# Mutating a nanobody against HsaB

The target is HsaB, the reductase subunit of a flavin-dependent monooxygenase from Actinomycetes.

Target sequence: MEPVVQVDEISEATFKSVLSRFCSGVTVITALSGDQPIGFSCQSFSSLSLDPPRVCFFPARTSTSWPRIREVGRFCVNILAHDQADVCRALARSGTDKFAGVDWELSGNGSPRLSGALASIDCELDREVDGGDHTIVIARVTALAEHSEQAPLLFYRSSFERLHGH

Starting nanobody (VHH), numbered sequentially along the chain: QVQLQESGGGSVQAGGSLKLSCAASGRTFDIYIMGWFRQAPGQDREFVATITKDGRANYADSVKGRFTISRDNAKNTGYLQMNSLKPEDTAVYYCAANLRRRRRSPSKRVYWGQGTQVTVSS

Here is the predicted structure of the unmutated complex.
Amino acid sequence: MEPVVQVDEISEATFKSVLSRFCSGVTVITALSGDQPIGFSCQSFSSLSLDPPRVCFFPARTSTSWPRIREVGRFCVNILAHDQADVCRALARSGTDKFAGVDWELSGNGSPRLSGALASIDCELDREVDGGDHTIVIARVTALAEHSEQAPLLFYRSSFERLHGH
Amino acid sequence: QVQLQESGGGSVQAGGSLKLSCAASGRTFDIYIMGWFRQAPGQDREFVATITKDGRANYADSVKGRFTISRDNAKNTGYLQMNSLKPEDTAVYYCAANLRRRRRSPSKRVYWGQGTQVTVSS
């Protein structure tokens, strides 16, 4: 029987360890700033509403990419396939041209749609709500598509994982 | 060397119309998804419209109802019909497209044209 850790004793490490037990897919959020592709890797993604169609994700306030994407206001959520861990790593880095060696095409709203992604969701920014050291981004869905029957890239206990048998 | 060639830009009075064209100049490439972007002086390039290979169009809010994107797949050419032009539409207009090498599965890439100037006078 494990003791419950109280709020005044929660370290960053404990918080991340506990939360990492919640397995997730992995996304990359992409936009064009001028003619330059920008983006960041994001596991904190969810569907939000069917009618009207909305999704959400939670960028850190320290993100250097999200403020630039916010300014564009139009972006693509790319759901990564199991063989795209390197793409996730490239888009998780800060401060450099992260799209070197990353293939992409125009989506319907003019955002980068990453080649090889499992699915894509074209979005427009609806609003952003305070969440503490992260914000809650609510986005309107303007188009979406499935591109592949491949298995997803998974993130579990701070590691990339695959579905069993894949 | 030039992958996409825009044409049809020029000067027009407010309320007027222009039609832009974008053609792939390489014999081995087909336009897959194409779009138009524009850049006004002192501003970043912004999205205007896209059209898929099967003809589905999407528009920036600022141009909906005034601009129409279309394409002729047989001619490997896209078009932007711009009606009810406003001084705020003054910009260099760029064609952008995913090109695909015929009968190959090359990596998909976005190519840009060199731009064509549109000037709308009050």

All structures and binding outcomes here are computed predictions, with no affinity measurements behind them.

## G35→N and N98→Y

Q: Binder G35 in CDR1 grazes target L106, while binder N98 in CDR3 rests against target E105 and hydrogen-bonds to the L106 backbone. What happens with G35→N and N98→Y?

A: Predicted affinity is far lower, so the starting design remains the incumbent. The variant has no reliable binding pose. Either larger side chain might crowd the target strand around L106.

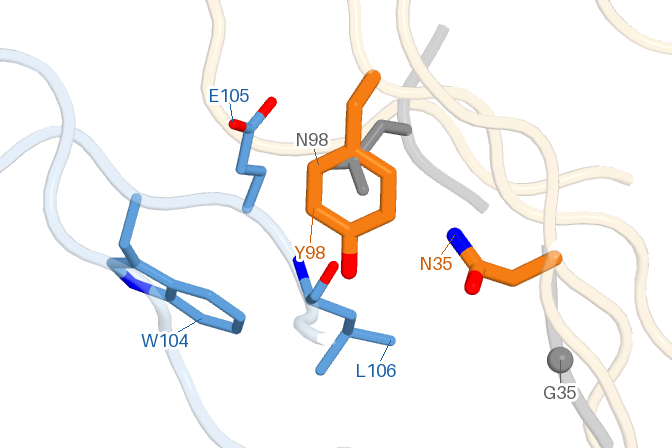
N98→Y and G35→N beside target W104, E105 and L106, with old side chains gray, new ones orange and target residues blue. Throughout, dashed lines are the polar contacts of just the one model drawn; the text goes by what most predictions agree on, which may be fewer bonds.

## N58→P and N98→F

Q: Binder N58 in CDR2 lies against target G108 and hydrogen-bonds to its backbone, much as binder N98 bonds to target L106. How does N58→P with N98→F fare?

A: It ranks far lower and cannot be placed with confidence. Neither new side chain can form those hydrogen bonds, a plausible cause, though their effects cannot be separated.

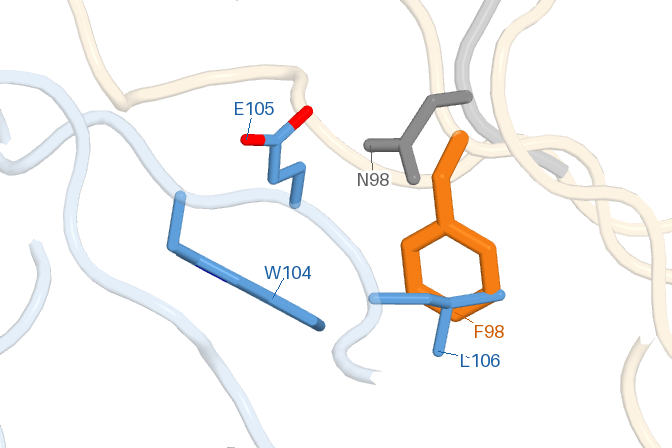
N98→F, overlaid on the incumbent's pose, near target W104, E105 and L106.

## G35→P

Q: Binder G35 makes only glancing contact with target L106. What does G35→P do alone?

A: It is expected to reduce affinity sharply, and no dependable pose emerges. Proline restricts the backbone and removes its amide hydrogen, so it may distort the nanobody's own strand here.

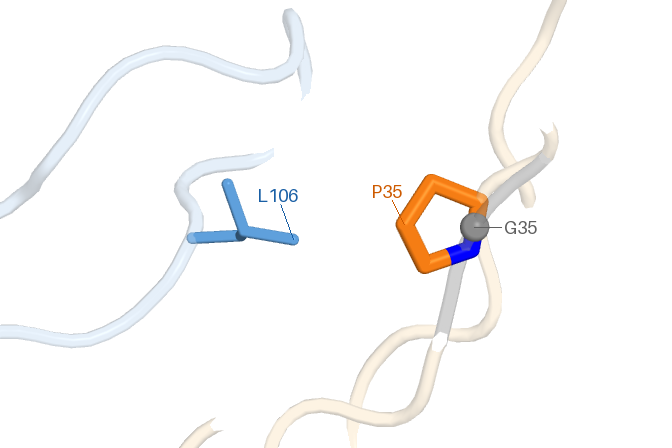
G35→P next to target L106.

## K108→P

Q: Binder K108 in CDR3 brushes target D103, W104, E105 and S115. What follows from K108→P?

A: The mutation is predicted to be harmful, and the pose becomes uncertain. Because the lysine's contacts are so light, an altered loop shape seems a likelier cause than their loss.

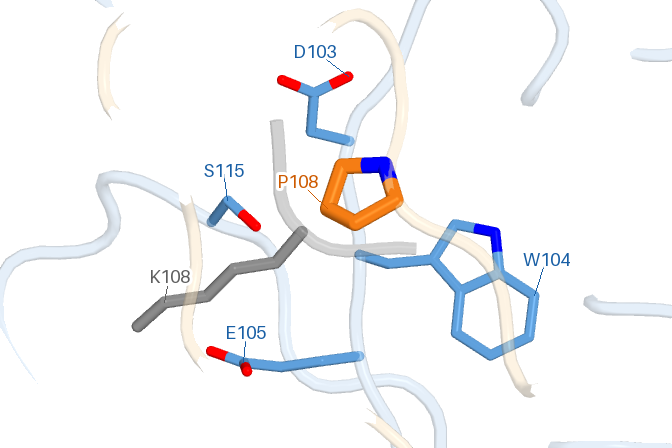
K108→P with target D103, W104, E105 and S115.

## I33→T and R109→F

Q: Binder I33 in CDR1 sits against target L106, and binder R109 in CDR3 just reaches target W104. How do I33→T and R109→F affect the design?

A: Predicted affinity is much lower, with no trustworthy pose. Smaller, more polar threonine may cover the target leucine poorly, but the mutation at binder position 109 could also be responsible.

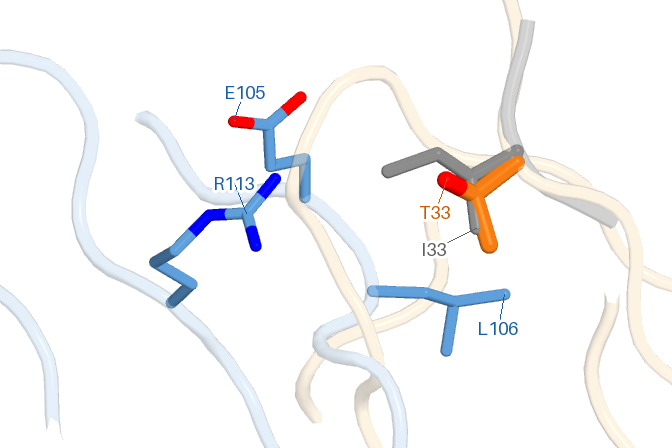
I33→T, overlaid on the incumbent's pose, near target E105, L106 and R113.

## Y32→D

Q: Binder Y32 in CDR1 lightly touches target E105. What is the effect of Y32→D?

A: The variant ranks lower. The aspartate puts a negative charge near target E105, and binder N98 loses its hydrogen bond to the target L106 backbone. Binder R101 gains a salt bridge to target D103 and a hydrogen bond to target S115, but these apparently do not compensate.

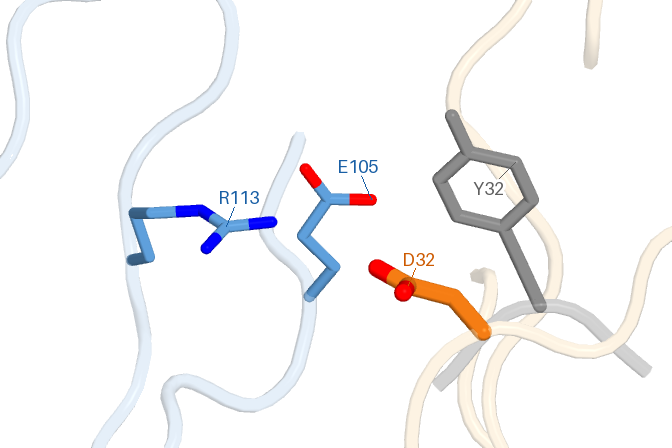
Y32→D beside target E105 and R113.

## Y32→R and T50→S

Q: Binder Y32 skims target E105, while binder T50 in CDR2 nestles against target G108 and hydrogen-bonds to its backbone. What comes of Y32→R with T50→S?

A: The pair is expected to reduce affinity. Binder R32 forms a salt bridge with target E105 but also approaches positively charged target R113. Binder S50 keeps the hydrogen bond and loses the packing. The pose shifts, bringing binder N98 against target L106 and binder R109 against target W104. Charge repulsion or the missing threonine methyl may outweigh these gains.

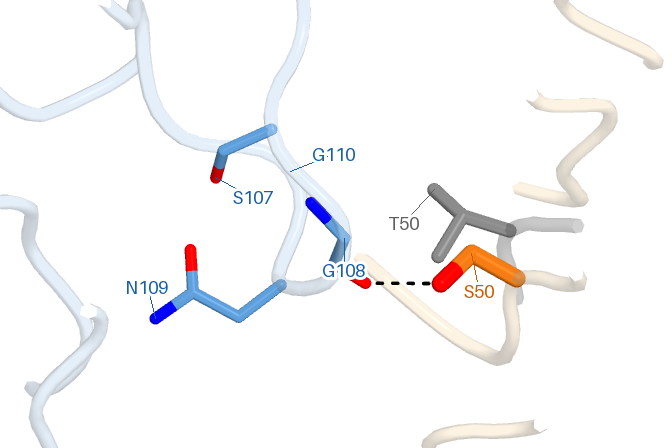
T50→S with target S107, G108, N109 and G110.

## S107→H and R109→F

Q: In the binder's CDR3, S107 has no consistent target contact and R109 grazes target W104. Where does the variant with S107→H and R109→F rank?

A: It ranks far below the incumbent, still the starting design, and lacks a reliable pose. The sparse original contacts do not explain so large a drop.

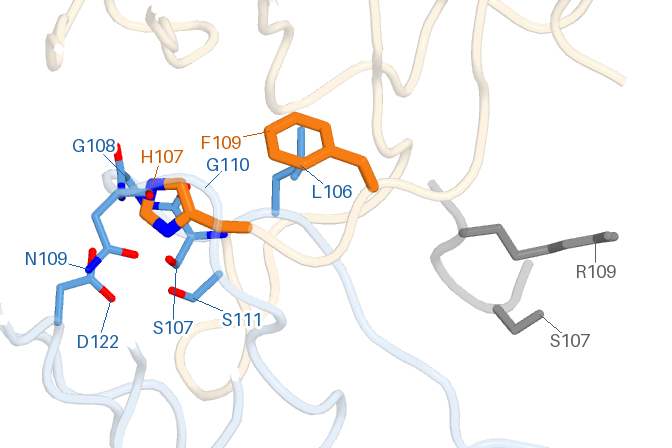
S107→H and R109→F, overlaid on the incumbent's pose, with target L106 through S111 and D122.

## I33→L

Q: Binder I33 makes a hydrophobic contact with target L106. What happens with I33→L, which keeps the size and moves the branch point?

A: Predicted affinity is far higher, and this variant becomes the incumbent. Binder L33 still rests on target L106, and binder N98 now packs there too. Leucine's shape probably lets the two binder residues fit more closely around the target side chain.

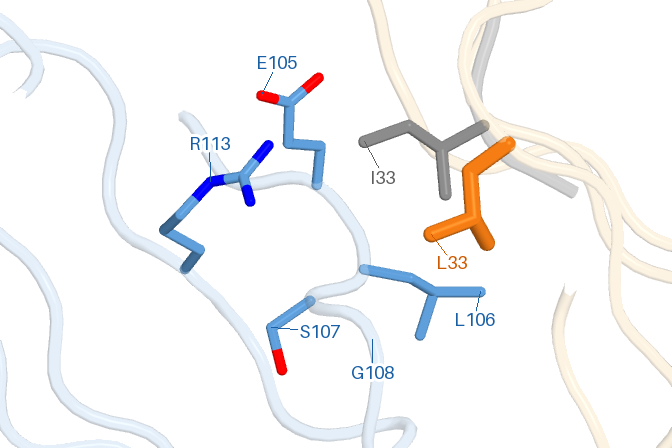
I33→L among target E105, L106, S107, G108 and R113.

## N98→L and R109→F

Q: Binder N98 now contacts target E105 and L106 and hydrogen-bonds to the latter's backbone, while binder R109 forms a salt bridge with target D103. What do N98→L and R109→F do?

A: Together they are predicted to be very harmful, leaving the pose unresolved. Both replace a polar partner with a hydrocarbon side chain, so losing the hydrogen bond, the salt bridge or both could explain it.

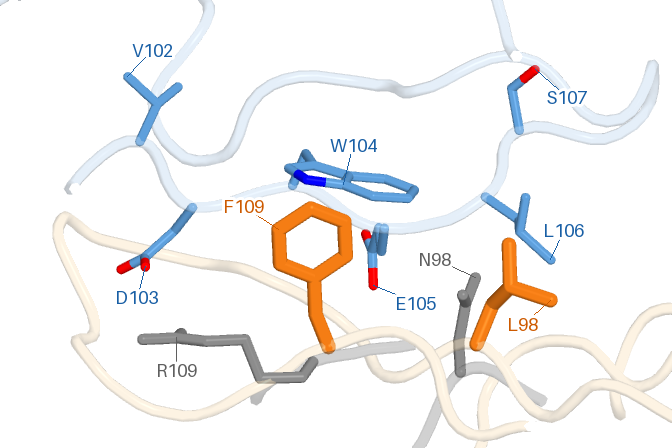
R109→F and N98→L, overlaid on the incumbent's pose, along target V102 through S107.

## N58→K

Q: In the incumbent, binder N58 leans on target G108. How does N58→K compare?

A: It ranks much lower, and no convincing pose is found. A long, charged side chain may be hard to accommodate here, perhaps because target R74 is nearby, though no modelled contact confirms this.

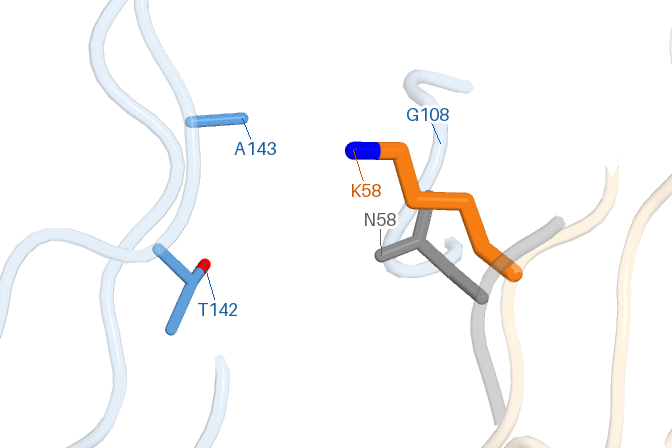
N58→K near target G108, T142 and A143.

## N58→L

Q: What if binder N58, beside target G108, instead becomes nonpolar through N58→L?

A: Predicted affinity is lower. The leucine contacts target N109 in place of G108. A purely hydrophobic side chain may be a poor match for this polar loop.

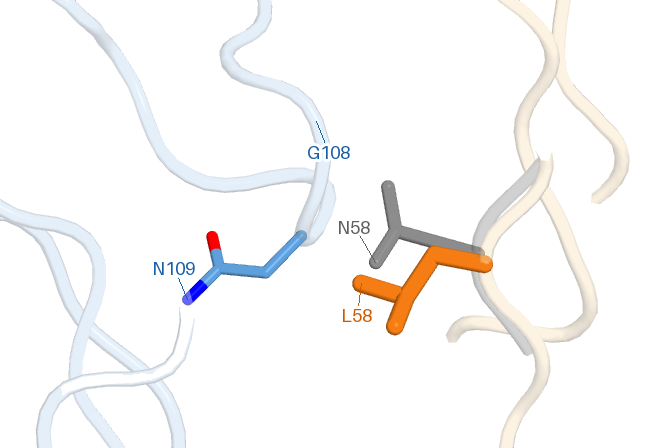
N58→L beside target G108 and N109.

## F29→L and K108→A

Q: Binder F29 in CDR1 has no lasting target contact, while binder K108 now lies against target E105 in a salt bridge. What results from F29→L and K108→A?

A: The pair is predicted to be harmless but offers no clear gain, so the incumbent stays. Binder L29 remains off the interface, and binder A108 only brushes target W104, E105 and S115. The salt bridge appears dispensable, unless the other mutation offsets its loss.

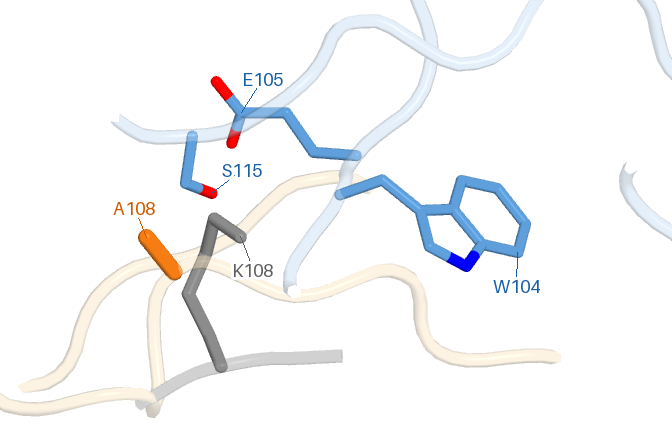
K108→A with target W104, E105 and S115.

## N58→Y and L99→I

Q: Binder N58 touches target G108, and binder L99 in CDR3 has no regular target partner. How does N58→Y with L99→I fare?

A: The pair is expected to enhance affinity, and both mutations join L33 in the incumbent. Binder Y58 lies against target R74, N109 and T142 and hydrogen-bonds to target E124. Binder I99 stays out of steady contact, while binder Y32 gains packing and a hydrogen bond with target E105. Tyrosine's broad ring and polar tip plausibly suit this patch, but neither mutation is tested alone.

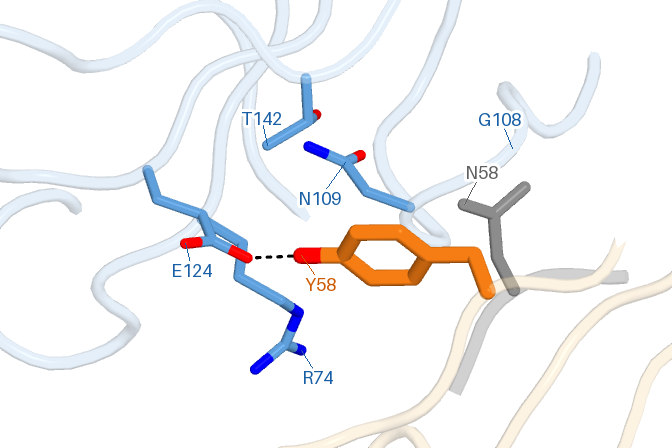
N58→Y among target R74, G108, N109, E124 and T142.

## N98→R

Q: Binder N98 still fits against target E105 and L106 and bonds to the L106 backbone. What does N98→R do by itself?

A: Predicted affinity falls steeply, and the variant cannot be positioned reliably. Along with the paired tyrosine, phenylalanine and leucine substitutions, this suggests that the site favors a short polar side chain able to bond to the target backbone.

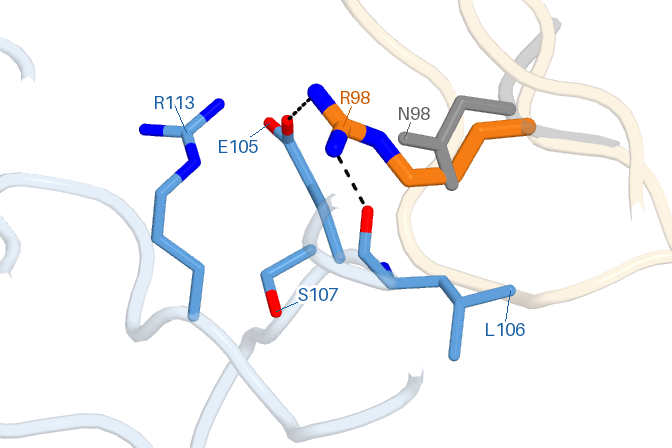
N98→R near target E105, L106, S107 and R113.

## K108→R

Q: In the current incumbent, binder K108 only just reaches target E105. What is the effect of K108→R?

A: Predicted affinity is about unchanged, and lysine is kept. The arginine rests on target E105 and forms a salt bridge, but it also nears target R113. Attraction and repulsion may roughly cancel.

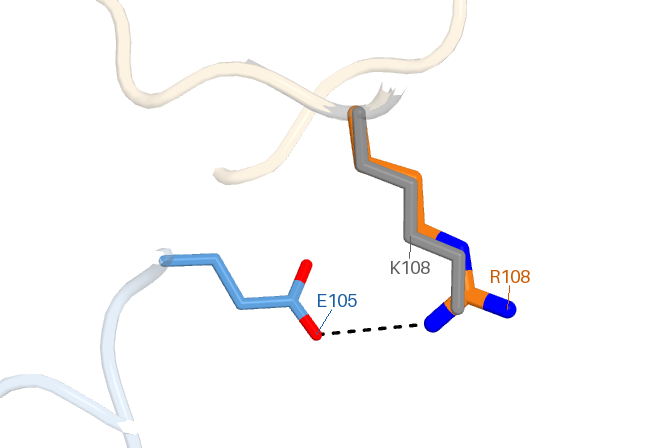
K108→R beside target E105.

## T50→M and A96→L

Q: Binder T50 touches target G108 and hydrogen-bonds to its backbone, while binder A96 in CDR3 skims target L106. What follows from T50→M and A96→L?

A: The variant ranks far lower, without a dependable pose. Methionine lacks threonine's hydroxyl and both mutations add bulk, so a lost hydrogen bond or crowding may be the cause.

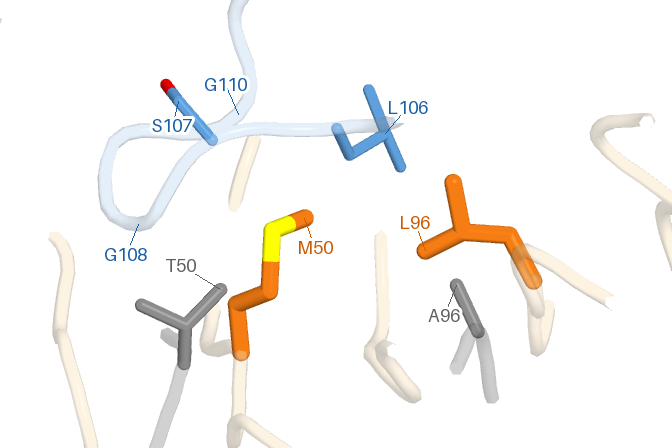
T50→M and A96→L with target L106, S107, G108 and G110.

## D30→G and T52→D

Q: Neither binder D30 in CDR1 nor binder T52 in CDR2 touches the target consistently. What happens with D30→G and T52→D?

A: The pair is predicted to be helpful and is carried forward. Neither new residue makes steady target contact. Elsewhere, binder K108 gains a salt bridge with target E105, while binder Y32 loses its packing and hydrogen bond there. These contacts do not clearly explain the gain, which may arise indirectly through loop shape.

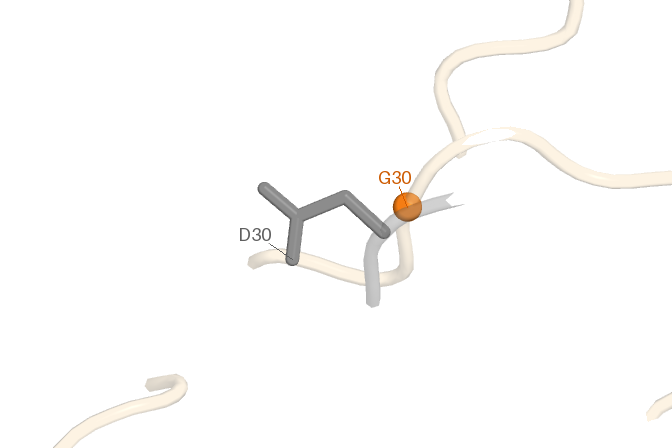
D30→G, with no target residue close enough to be drawn.

## The final design

The best design overall carries D30→G, I33→L, T52→D, N58→Y and L99→I. It ranks far higher than the start, and its interface is predicted with confidence.

Final sequence: QVQLQESGGGSVQAGGSLKLSCAASGRTFGIYLMGWFRQAPGQDREFVATIDKDGRAYYADSVKGRFTISRDNAKNTGYLQMNSLKPEDTAVYYCAANIRRRRRSPSKRVYWGQGTQVTVSS

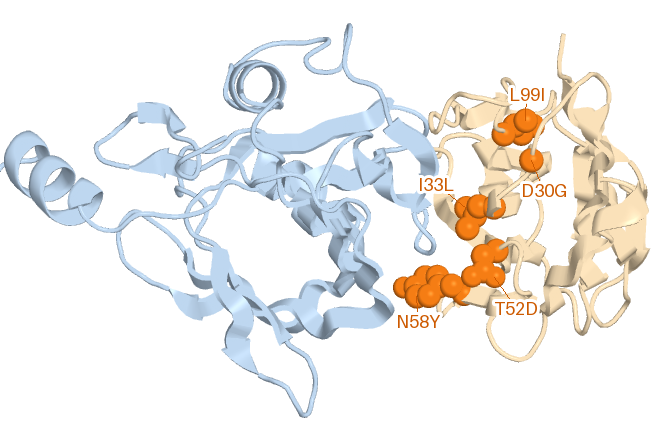
The whole final complex, with the target pale blue, the binder pale orange and side chains that differ from the start as orange spheres.

## What this target wants from a binder

The predictions favor a close hydrophobic fit around target L106, supplied by binder L33, F37 and V110. Leucine at binder position 33 is the only gain traced to a single mutation. The binder's framework, never varied here, extends the surface: F37 and W112 meet target L32, R45 meets target G34 and D35, and F47 meets target R74, N109 and G110.

They also favor short polar side chains that bond to the target backbone: binder N98 to target L106 and binder T50 to target G108. The case for N98 is firmer, since T50 is only mutated in pairs. At binder position 58, tyrosine reaching target E124 is favored, at least alongside L99→I, whereas lysine and leucine lower predicted affinity.

Salt bridges to target E105 bring no dependable predicted gain, possibly because target R113 is close, and binder position 108 appears to tolerate lysine, arginine or alanine. In the binder, the predictions argue against proline at 35 or 108, larger residues at 98 and charge at 32, most directly aspartate. R109→F and added bulk at 50 and 96 also deserve caution, although that evidence comes only from paired mutations.